# Mutating a minibinder against a Flammeovirga LexA family regulator

The surface covered by this 92-residue minibinder consists largely of loops, with short stretches of strand and helix, and mixes hydrophobic side chains with charged ones. It belongs to a LexA family transcriptional regulator from Flammeovirga, possibly represented here by a single domain. All structures and outcomes below are computed predictions, evaluated at the interface, and none is a measurement.

Target sequence: MIISRIKKFLDENNISISAFEKTIGTANGTIRNALKNKTEISSKYLSLISVHYPELDFNWLVTGEGKMIRDSKKPVMTMELEAPVYKYKPDSLATIPLVSTEAIAGFGNLKFSINEKDVLKNYSIPEFAGVSFLIRVKGDSMHPKYTSGDIVGGKKIENSNFIQWGKPYIIATQEQGILIKYLYPSDQEDSLKAVSENEKYPAFDIPKSEITGLAIIRGVIRFE

Starting binder sequence: MESILRQVRRMAERQRAKGLTEENVEMLKFHRWLIITSDMSKVPEGERPELLRRVREILREIYPEEIGEENYRFFRERMFSYVAYLEEKAGQ

This is the structural model for those sequences.
């Protein structure tokens, strides 16, 4: 029975029935009562199980054949591999908001959004597909690469999957506002190395805990 | 692997010390991602699924109720999709 194989999975992975019910979002006692009464669960709950326990081989769960745990080398085909957890992708014709740096404080928060009232201007730039926002450069720490008054477009890093070392980033911080720096690995385990283009500004380590948002710069708009 | 796990544990402990608000929990998700993506290249490809499982265990041990079921669900979906993406890119 499927319910018996669920019990075997829970026991072998040291998962309590209560924790399992909580994880898949079922009412308290639903799985416990099915086990007690030796009844099967509806296909609705099988769907919930597959979402929350992708390591569980569903062919084994349904049929009892094969291995309990999926081969870790098989991809989980739940989403496009390049897609983040959010459900919206801007298309290449979407508008991109120019905002003040205050509007993007903490933009790494997964529920972050830009208020329409904080949008200074909208740009439509096909080459900036996936760019999340535009900001004006303030200061000269990236001079001559970026000059004060330039507009830079950032793509939120969690949406693009990887840190690309040696690239310029828009960095939201807890205590230093919004920075624009190159990022490198740091000798300090808990930090990244921030490097300015302008040699007047020394490189420094920034603790990962200080970073509240990270966006790779995809391009610059400069007016003569 | 052990460096990433140490960083995740320290980060979770710092977030707990700041108080457990929805905002702090949401930033934990970002910092977990930041730690993993910045150091994933140091983890042998075959060990990456186990790393993600152990990260989950640490977070459940430290913040079982504060993470909540919705956050736990997003953590699994993101991590497994992200691992699959990394495996595909590394298989080049």
């Amino acid at each position: 029975m499927i319910i018996s194989r669920i019990k075997k999975f829970l026991d072998e992975n040291n998962i309590s029935i209560s924790a399992f019910e909580k994880t898949i979002g079922t009412a308290n006692g639903t799985i416990r009562n099915a086990l007690k009464n030796k009844t099967e669960i509806s296909s609705k709950y099988l769907s919930l199980i597959s979402v929350h326990y992708p390591e569980l081989d569903f062919n084994w769960l349904v049929t009892g054949e094969g291995k309990m745990i999926r081969d870790s080398k098989k991809p989980v085909m739940t989403m496009e591999l390049e897609a983040p957890v959010y459900k919206y992708k801007p298309d290449s014709l979407a508008t991109i908001p120019l905002v003040s740096t205050e509007a993007i404080a903490g933009f790494g928060n997964l529920k972050f959004s830009i208020n329409e009232k904080d949008v200074l201007k909208n740009y439509s730039i096909p080459e900036f597909a996936g760019v999340s926002f535009l900001i004006r450069v303030k200061g000269d720490s990236m001079h001559p690469k970026y000059t004060s008054g330039d507009i830079v477009g950032g793509k939120k890093i969690e949406n693009s999957n990887f840190i690309q070392w040696g690239k310029p980033y828009i960095i939201a911080t807890q205590e230093q506002g919004i920075l624009i720096k190159y990022l490198y690995p740091s000798d300090q385990e808990d930090s990244l190395k921030a490097v300015s283009e302008n040699e007047k500004y020394p490189a420094f380590d920034i603790p990962k805990s200080e970073i509240t948002g990270l966006a790779i710069i995809r391009g610059v708009i400069r007016f003569e | 692997m052990e460096s990433i796990l140490r960083q995740v544990r320290r980060m979770a402990e710092r977030q707990r010390a700041k108080g457990l608000t929805e905002e702090n929990v949401e930033m934990l998700k970002f910092h977990r991602w930041l730690i993993i993506t910045s150091d994933m290249s140091k983890v042998p490809e075959g060990e990456r699924p186990e790393l993600l499982r152990r990260v989950r265990e640490i977070l459940r041990e430290i913040y079982p109720e504060e993470i909540g079921e919705e956050n736990y669900r997003f953590f699994r979906e993101r991590m497994f999709s992200y691992v699959a993406y990394l495996e595909e890119k590394a298989g080049q």

At the outset, binder helix 1 faces the target's E189 and D190. Helix 2 runs past the target's I157, I163, W165, K208 and I211 to L214, while helix 4 reaches its E158 and F162. Every mutation is in the binder, and each variant is built on and compared with the current lead, initially the starting design.

## W33->Y

W33->Y is predicted to be strongly deleterious. The tryptophan, in helix 2, packs against the target's I157, whereas the tyrosine variant cannot be placed reliably on the target. The site may need the broad indole surface, which a smaller ring with a polar hydroxyl does not supply.

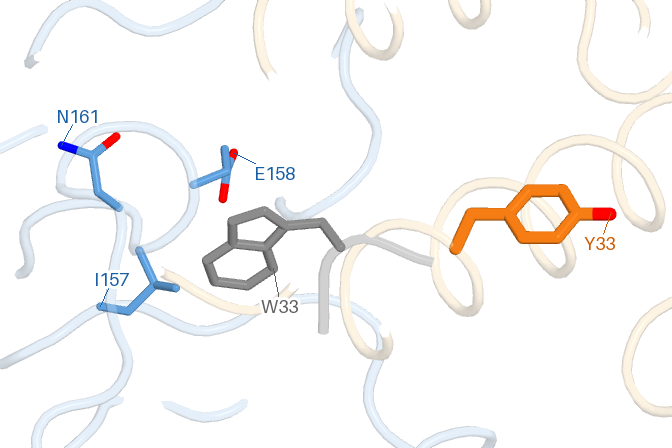
W33->Y overlaid on the earlier pose near target I157, E158 and N161, with the old side chain gray, the new one orange and target residues blue. Here and below, any dashes link polar atoms that lie close in one sampled model; a bond that most other predictions lack is treated as absent in the text.

## P49->A + R78->K

The calculation favors P49->A + R78->K, which becomes the current lead. Position 49, in helix 3, has no stable target contact as either residue. In helix 4, R78 rests against the target's E158, but the lysine finds no lasting partner, and the binder shifts. These contacts do not explain the gain, and neither mutation can be credited alone.

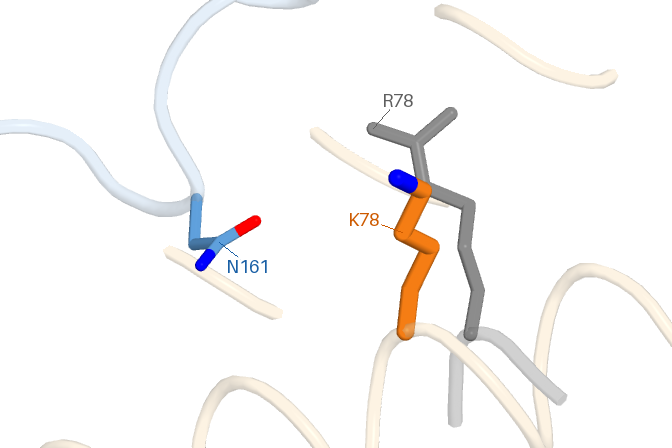
R78->K near target N161, with the old binder overlaid on the new pose.

## M11->L + T37->H

A large loss is predicted for M11->L + T37->H. In helix 1, M11 lies against the target's K208 and S209, contacts that the shorter, branched leucine gives up. In helix 2, T37 packs against target F162 and I163 and hydrogen-bonds to the I163 backbone, while histidine only grazes this loop. The binder moves, and its E23, E26 and M27 lose contacts with target N109 and K111. Either mutation could be responsible.

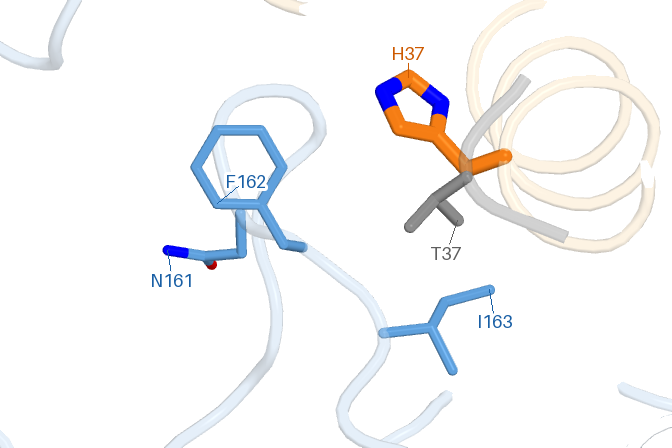
T37->H beside target N161, F162 and I163, with the old binder overlaid on the new pose.

## E26->W + L34->A

E26->W + L34->A is predicted to weaken binding greatly. Both positions are in helix 2, where E26 contacts the target's K111 and L34 packs against its K208 and I211. The variant has no dependable pose. Alanine may leave a hydrophobic gap, or tryptophan may crowd the loop around K111, but the effects cannot be separated.

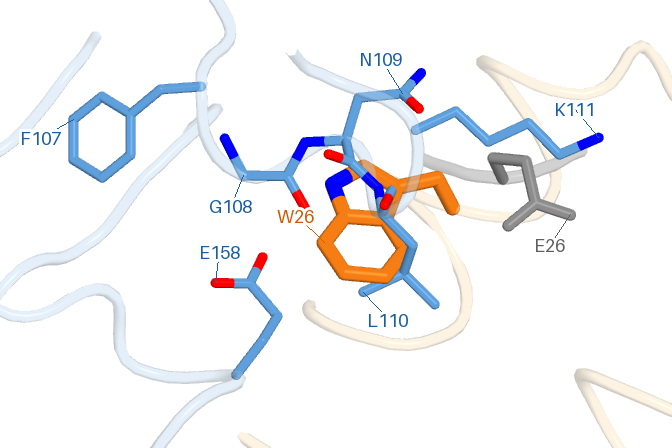
E26->W overlaid on the earlier pose, beside the target loop from F107 to K111 and E158.

## T37->H

On its own, T37->H is strongly disfavored by the calculation. Histidine keeps contact with the target's F162 but loses threonine's packing and backbone hydrogen bond with I163. The pose shifts, breaking the salt bridge from binder R10 to target E189, along with contacts from binder M11 and E23. In this background, the larger ring seems to fit only at the expense of distant interactions.

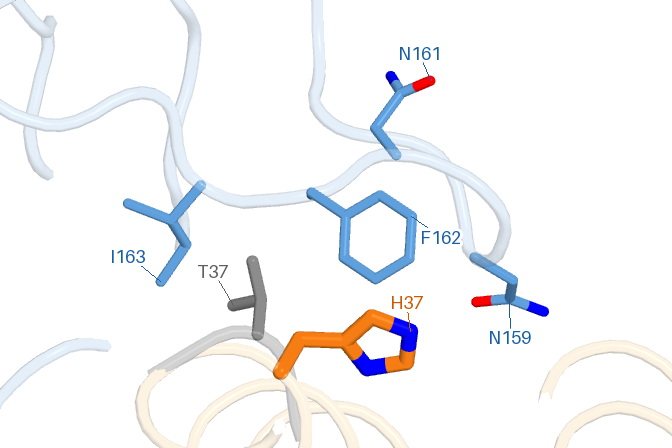
T37->H among target N159, N161, F162 and I163.

## N71->L

N71->L gives a predicted loss. Neither side chain at this helix 4 position holds a target contact, yet the binder shifts, and its S3 and R10 lose their hydrogen bond and salt bridge to target E189. The cost is presumably indirect.

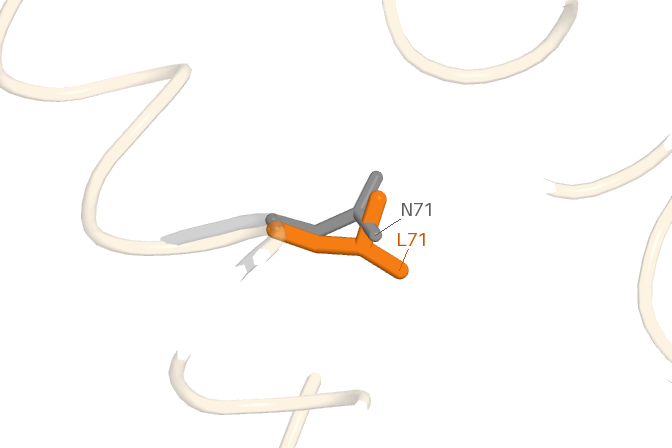
N71->L, with the old binder overlaid on the new pose and no target residue near enough to draw.

## S3->H + M27->S + T37->W

For S3->H + M27->S + T37->W, the predicted effect is severely deleterious. In the current lead, S3 hydrogen-bonds to target E189, M27 packs against target G106, N109 and T212, and T37 sits on the F162 loop. No reliable placement emerges for the variant. Lost methionine packing and added bulk at positions 3 and 37 are all plausible causes.

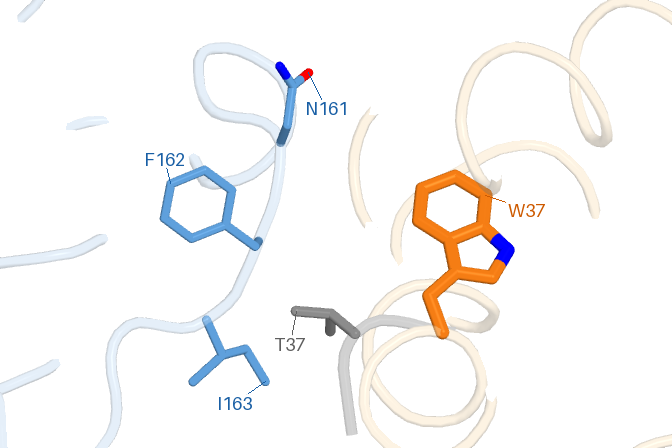
T37->W overlaid on the earlier pose beside target N161, F162 and I163.

## T37->H + K42->G + N71->L

T37->H + K42->G + N71->L is predicted to be beneficial, and all are carried into the current lead. H37 packs against target F162 and I163, though without threonine's hydrogen bond. Positions 42, in a loop, and 71 have no persistent target contacts before or after. In the shifted pose, binder H31 gains target S209 and binder W33 gains target N159. Binder E22 trades its K111 salt bridge for packing on target L110, and binder E23 loses its hydrogen bond to target N109.

T37->H and N71->L are each disfavored alone, so context matters. Glycine may give the loop freedom to accommodate them, but K42->G is not tested separately.

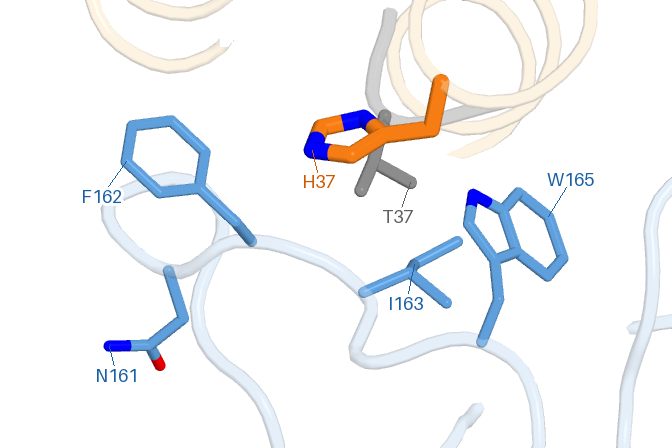
T37->H beside target N161, F162, I163 and W165.

## Q7->L + H37->Q

The calculation strongly disfavors Q7->L + H37->Q. Q7, in helix 1, hydrogen-bonds to the target's K208 and E189 backbone. Leucine can do neither and rests against target D190 in a shifted pose. Q37 retains packing on target F162 and I163 and adds a bond to the I163 backbone. The lost polar bonds at position 7 are therefore the likelier cause, although this is not isolated.

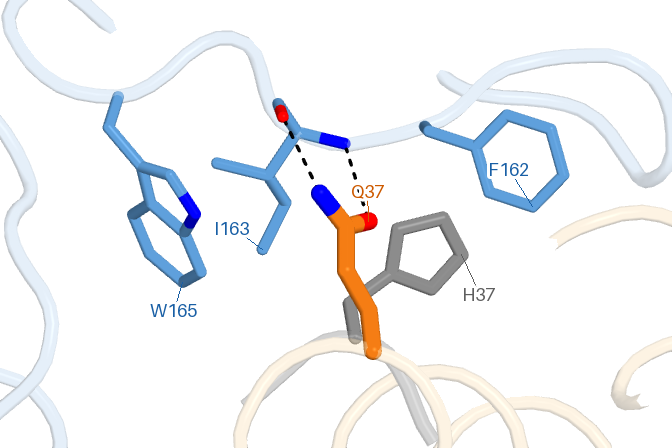
H37->Q near target F162, I163 and W165, with the old binder overlaid on the new pose.

## R6->W + Q7->N

R6->W + Q7->N brings a large predicted loss. Tryptophan exchanges the salt bridge between R6 and target E189 for packing on target D190. Asparagine keeps the bond to the E189 backbone but, being shorter than glutamine, no longer reaches target K208. Binder S3 also loses its bond to E189. Together, these changes suggest that this charged patch suits long polar side chains.

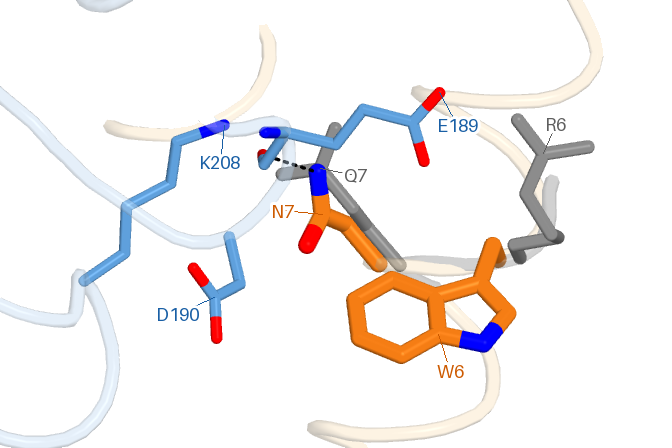
R6->W + Q7->N beside target E189, D190 and K208.

## F30->E

F30->E is predicted to weaken binding sharply. F30, in helix 2, lies across the target's I211, T212 and G213, and with glutamate no credible pose is found. The mutation probably removes hydrophobic packing while placing a charge where it is costly to bury.

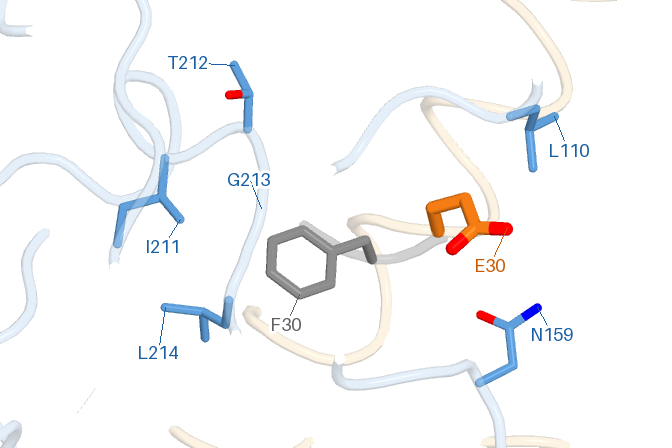
F30->E near target L110, N159 and I211 to L214.

## H37->E + Y82->F

H37->E + Y82->F is predicted to be deleterious. E37 keeps the packing on target F162 and I163 and bonds to the I163 backbone, while position 82, in helix 4, contacts F162 with either ring. Binder R14 gains packing on target S209, but binder W33 loses target N159 and N161. Poorer seating of the tryptophan may outweigh the additions, though it is unclear which mutation causes it.

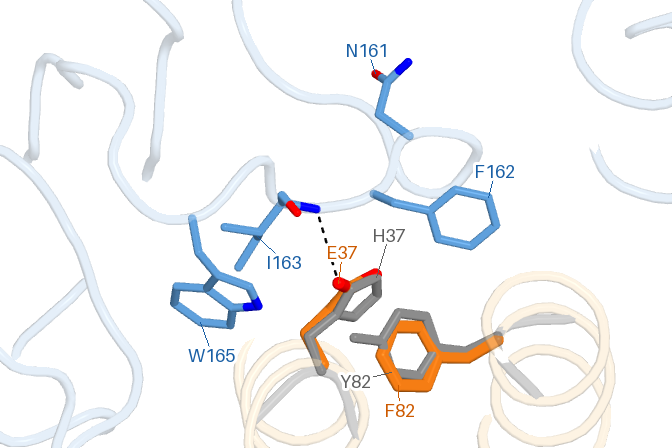
H37->E + Y82->F near target N161, F162, I163 and W165, with the old binder overlaid on the new pose.

## R32->L

A gain is predicted for R32->L, and this variant becomes the current lead. Neither residue at this helix 2 position makes lasting contact with the target. Elsewhere, binder H37 acquires a hydrogen bond to the target's I163 backbone, and binder R14 switches from hydrogen-bonding with target S209 to packing against it. Leucine may help seat the helix, but the contacts offer no direct explanation.

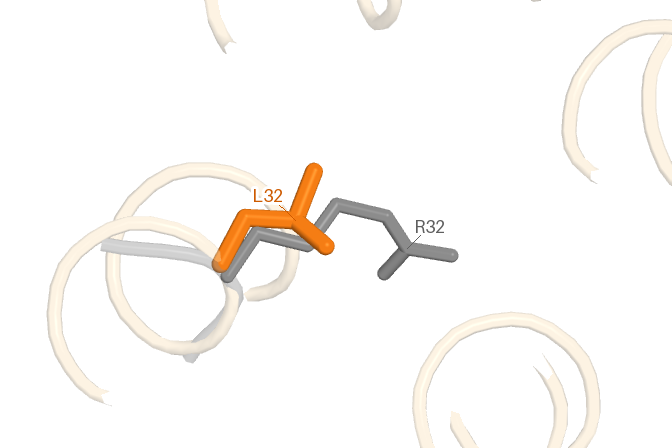
R32->L, with no target residue near enough to draw.

## D39->S

D39->S is predicted to be neutral and is not retained. D39, at the end of helix 2, forms a salt bridge with target K208, which serine scarcely reaches. Binder F30 also loses target L214, and binder H37 loses its backbone bond to I163. The salt bridge appears dispensable, perhaps because other binder residues also engage K208.

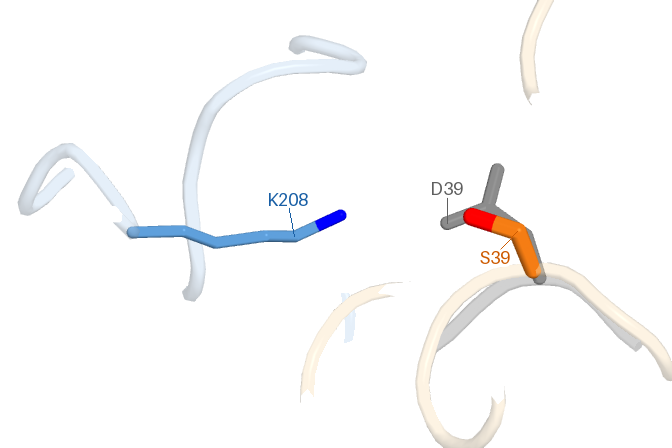
D39->S beside target K208.

## K78->V

K78->V is disfavored by the calculation. In the current lead, K78 now packs against target N159 and hydrogen-bonds to its backbone, whereas the short, nonpolar valine holds no target contact. As the pose shifts, binder E22 returns from target L110 to K111 and binder E23 regains target N109, but H37 loses its bond to I163. These recovered contacts apparently fail to compensate.

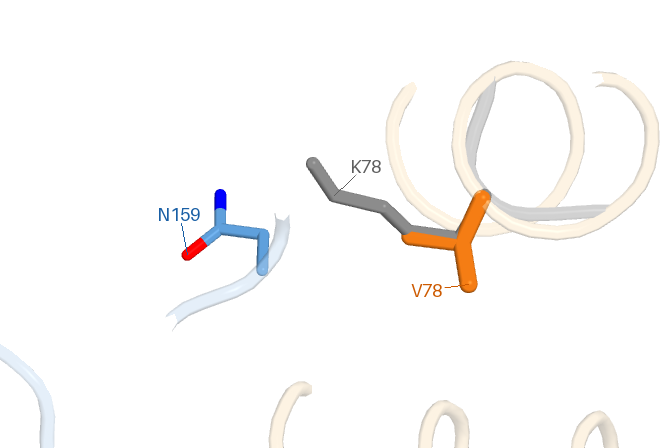
K78->V near target N159, with the old binder overlaid on the new pose.

## The final design and what the target favors

The best design overall carries R32->L + T37->H + K42->G + P49->A + N71->L + R78->K. It is predicted to bind far better than the starting design, with a confidently modelled interface.

Final binder sequence: MESILRQVRRMAERQRAKGLTEENVEMLKFHLWLIIHSDMSGVPEGERAELLRRVREILREIYPEEIGEELYRFFREKMFSYVAYLEEKAGQ

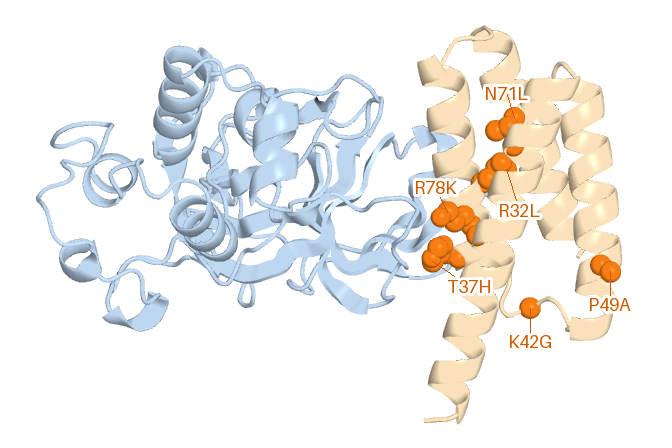
The final complex, with the target pale blue, the binder pale orange and side chains that differ from the start as orange spheres.

The predictions favor large aromatic residues on helix 2, with F30 over the target's I211 to L214 and W33 against its I157 and N159 to I163. Glutamate at 30 and tyrosine at 33 are best avoided. Binder L34 and M11 add hydrophobic packing near target K208, and Y82 and Y85 cover target F162, although their individual contributions are untested.

At the target's E189, D190 and K208, the calculation prefers polar and basic partners, supplied by binder S3, R6, Q7 and R10. Variants that put hydrophobic or shorter side chains at 6 and 7 fare poorly. Lysine at 78, which reaches target N159, is preferred to valine, while position 39 tolerates losing its charge.

Histidine at 37 is favored only alongside G42 and L71, and a bond to the target's I163 backbone does not by itself ensure a gain. Positions away from the interface also matter, as L32 shows, so each mutation should be judged by its predicted effect on the whole interface.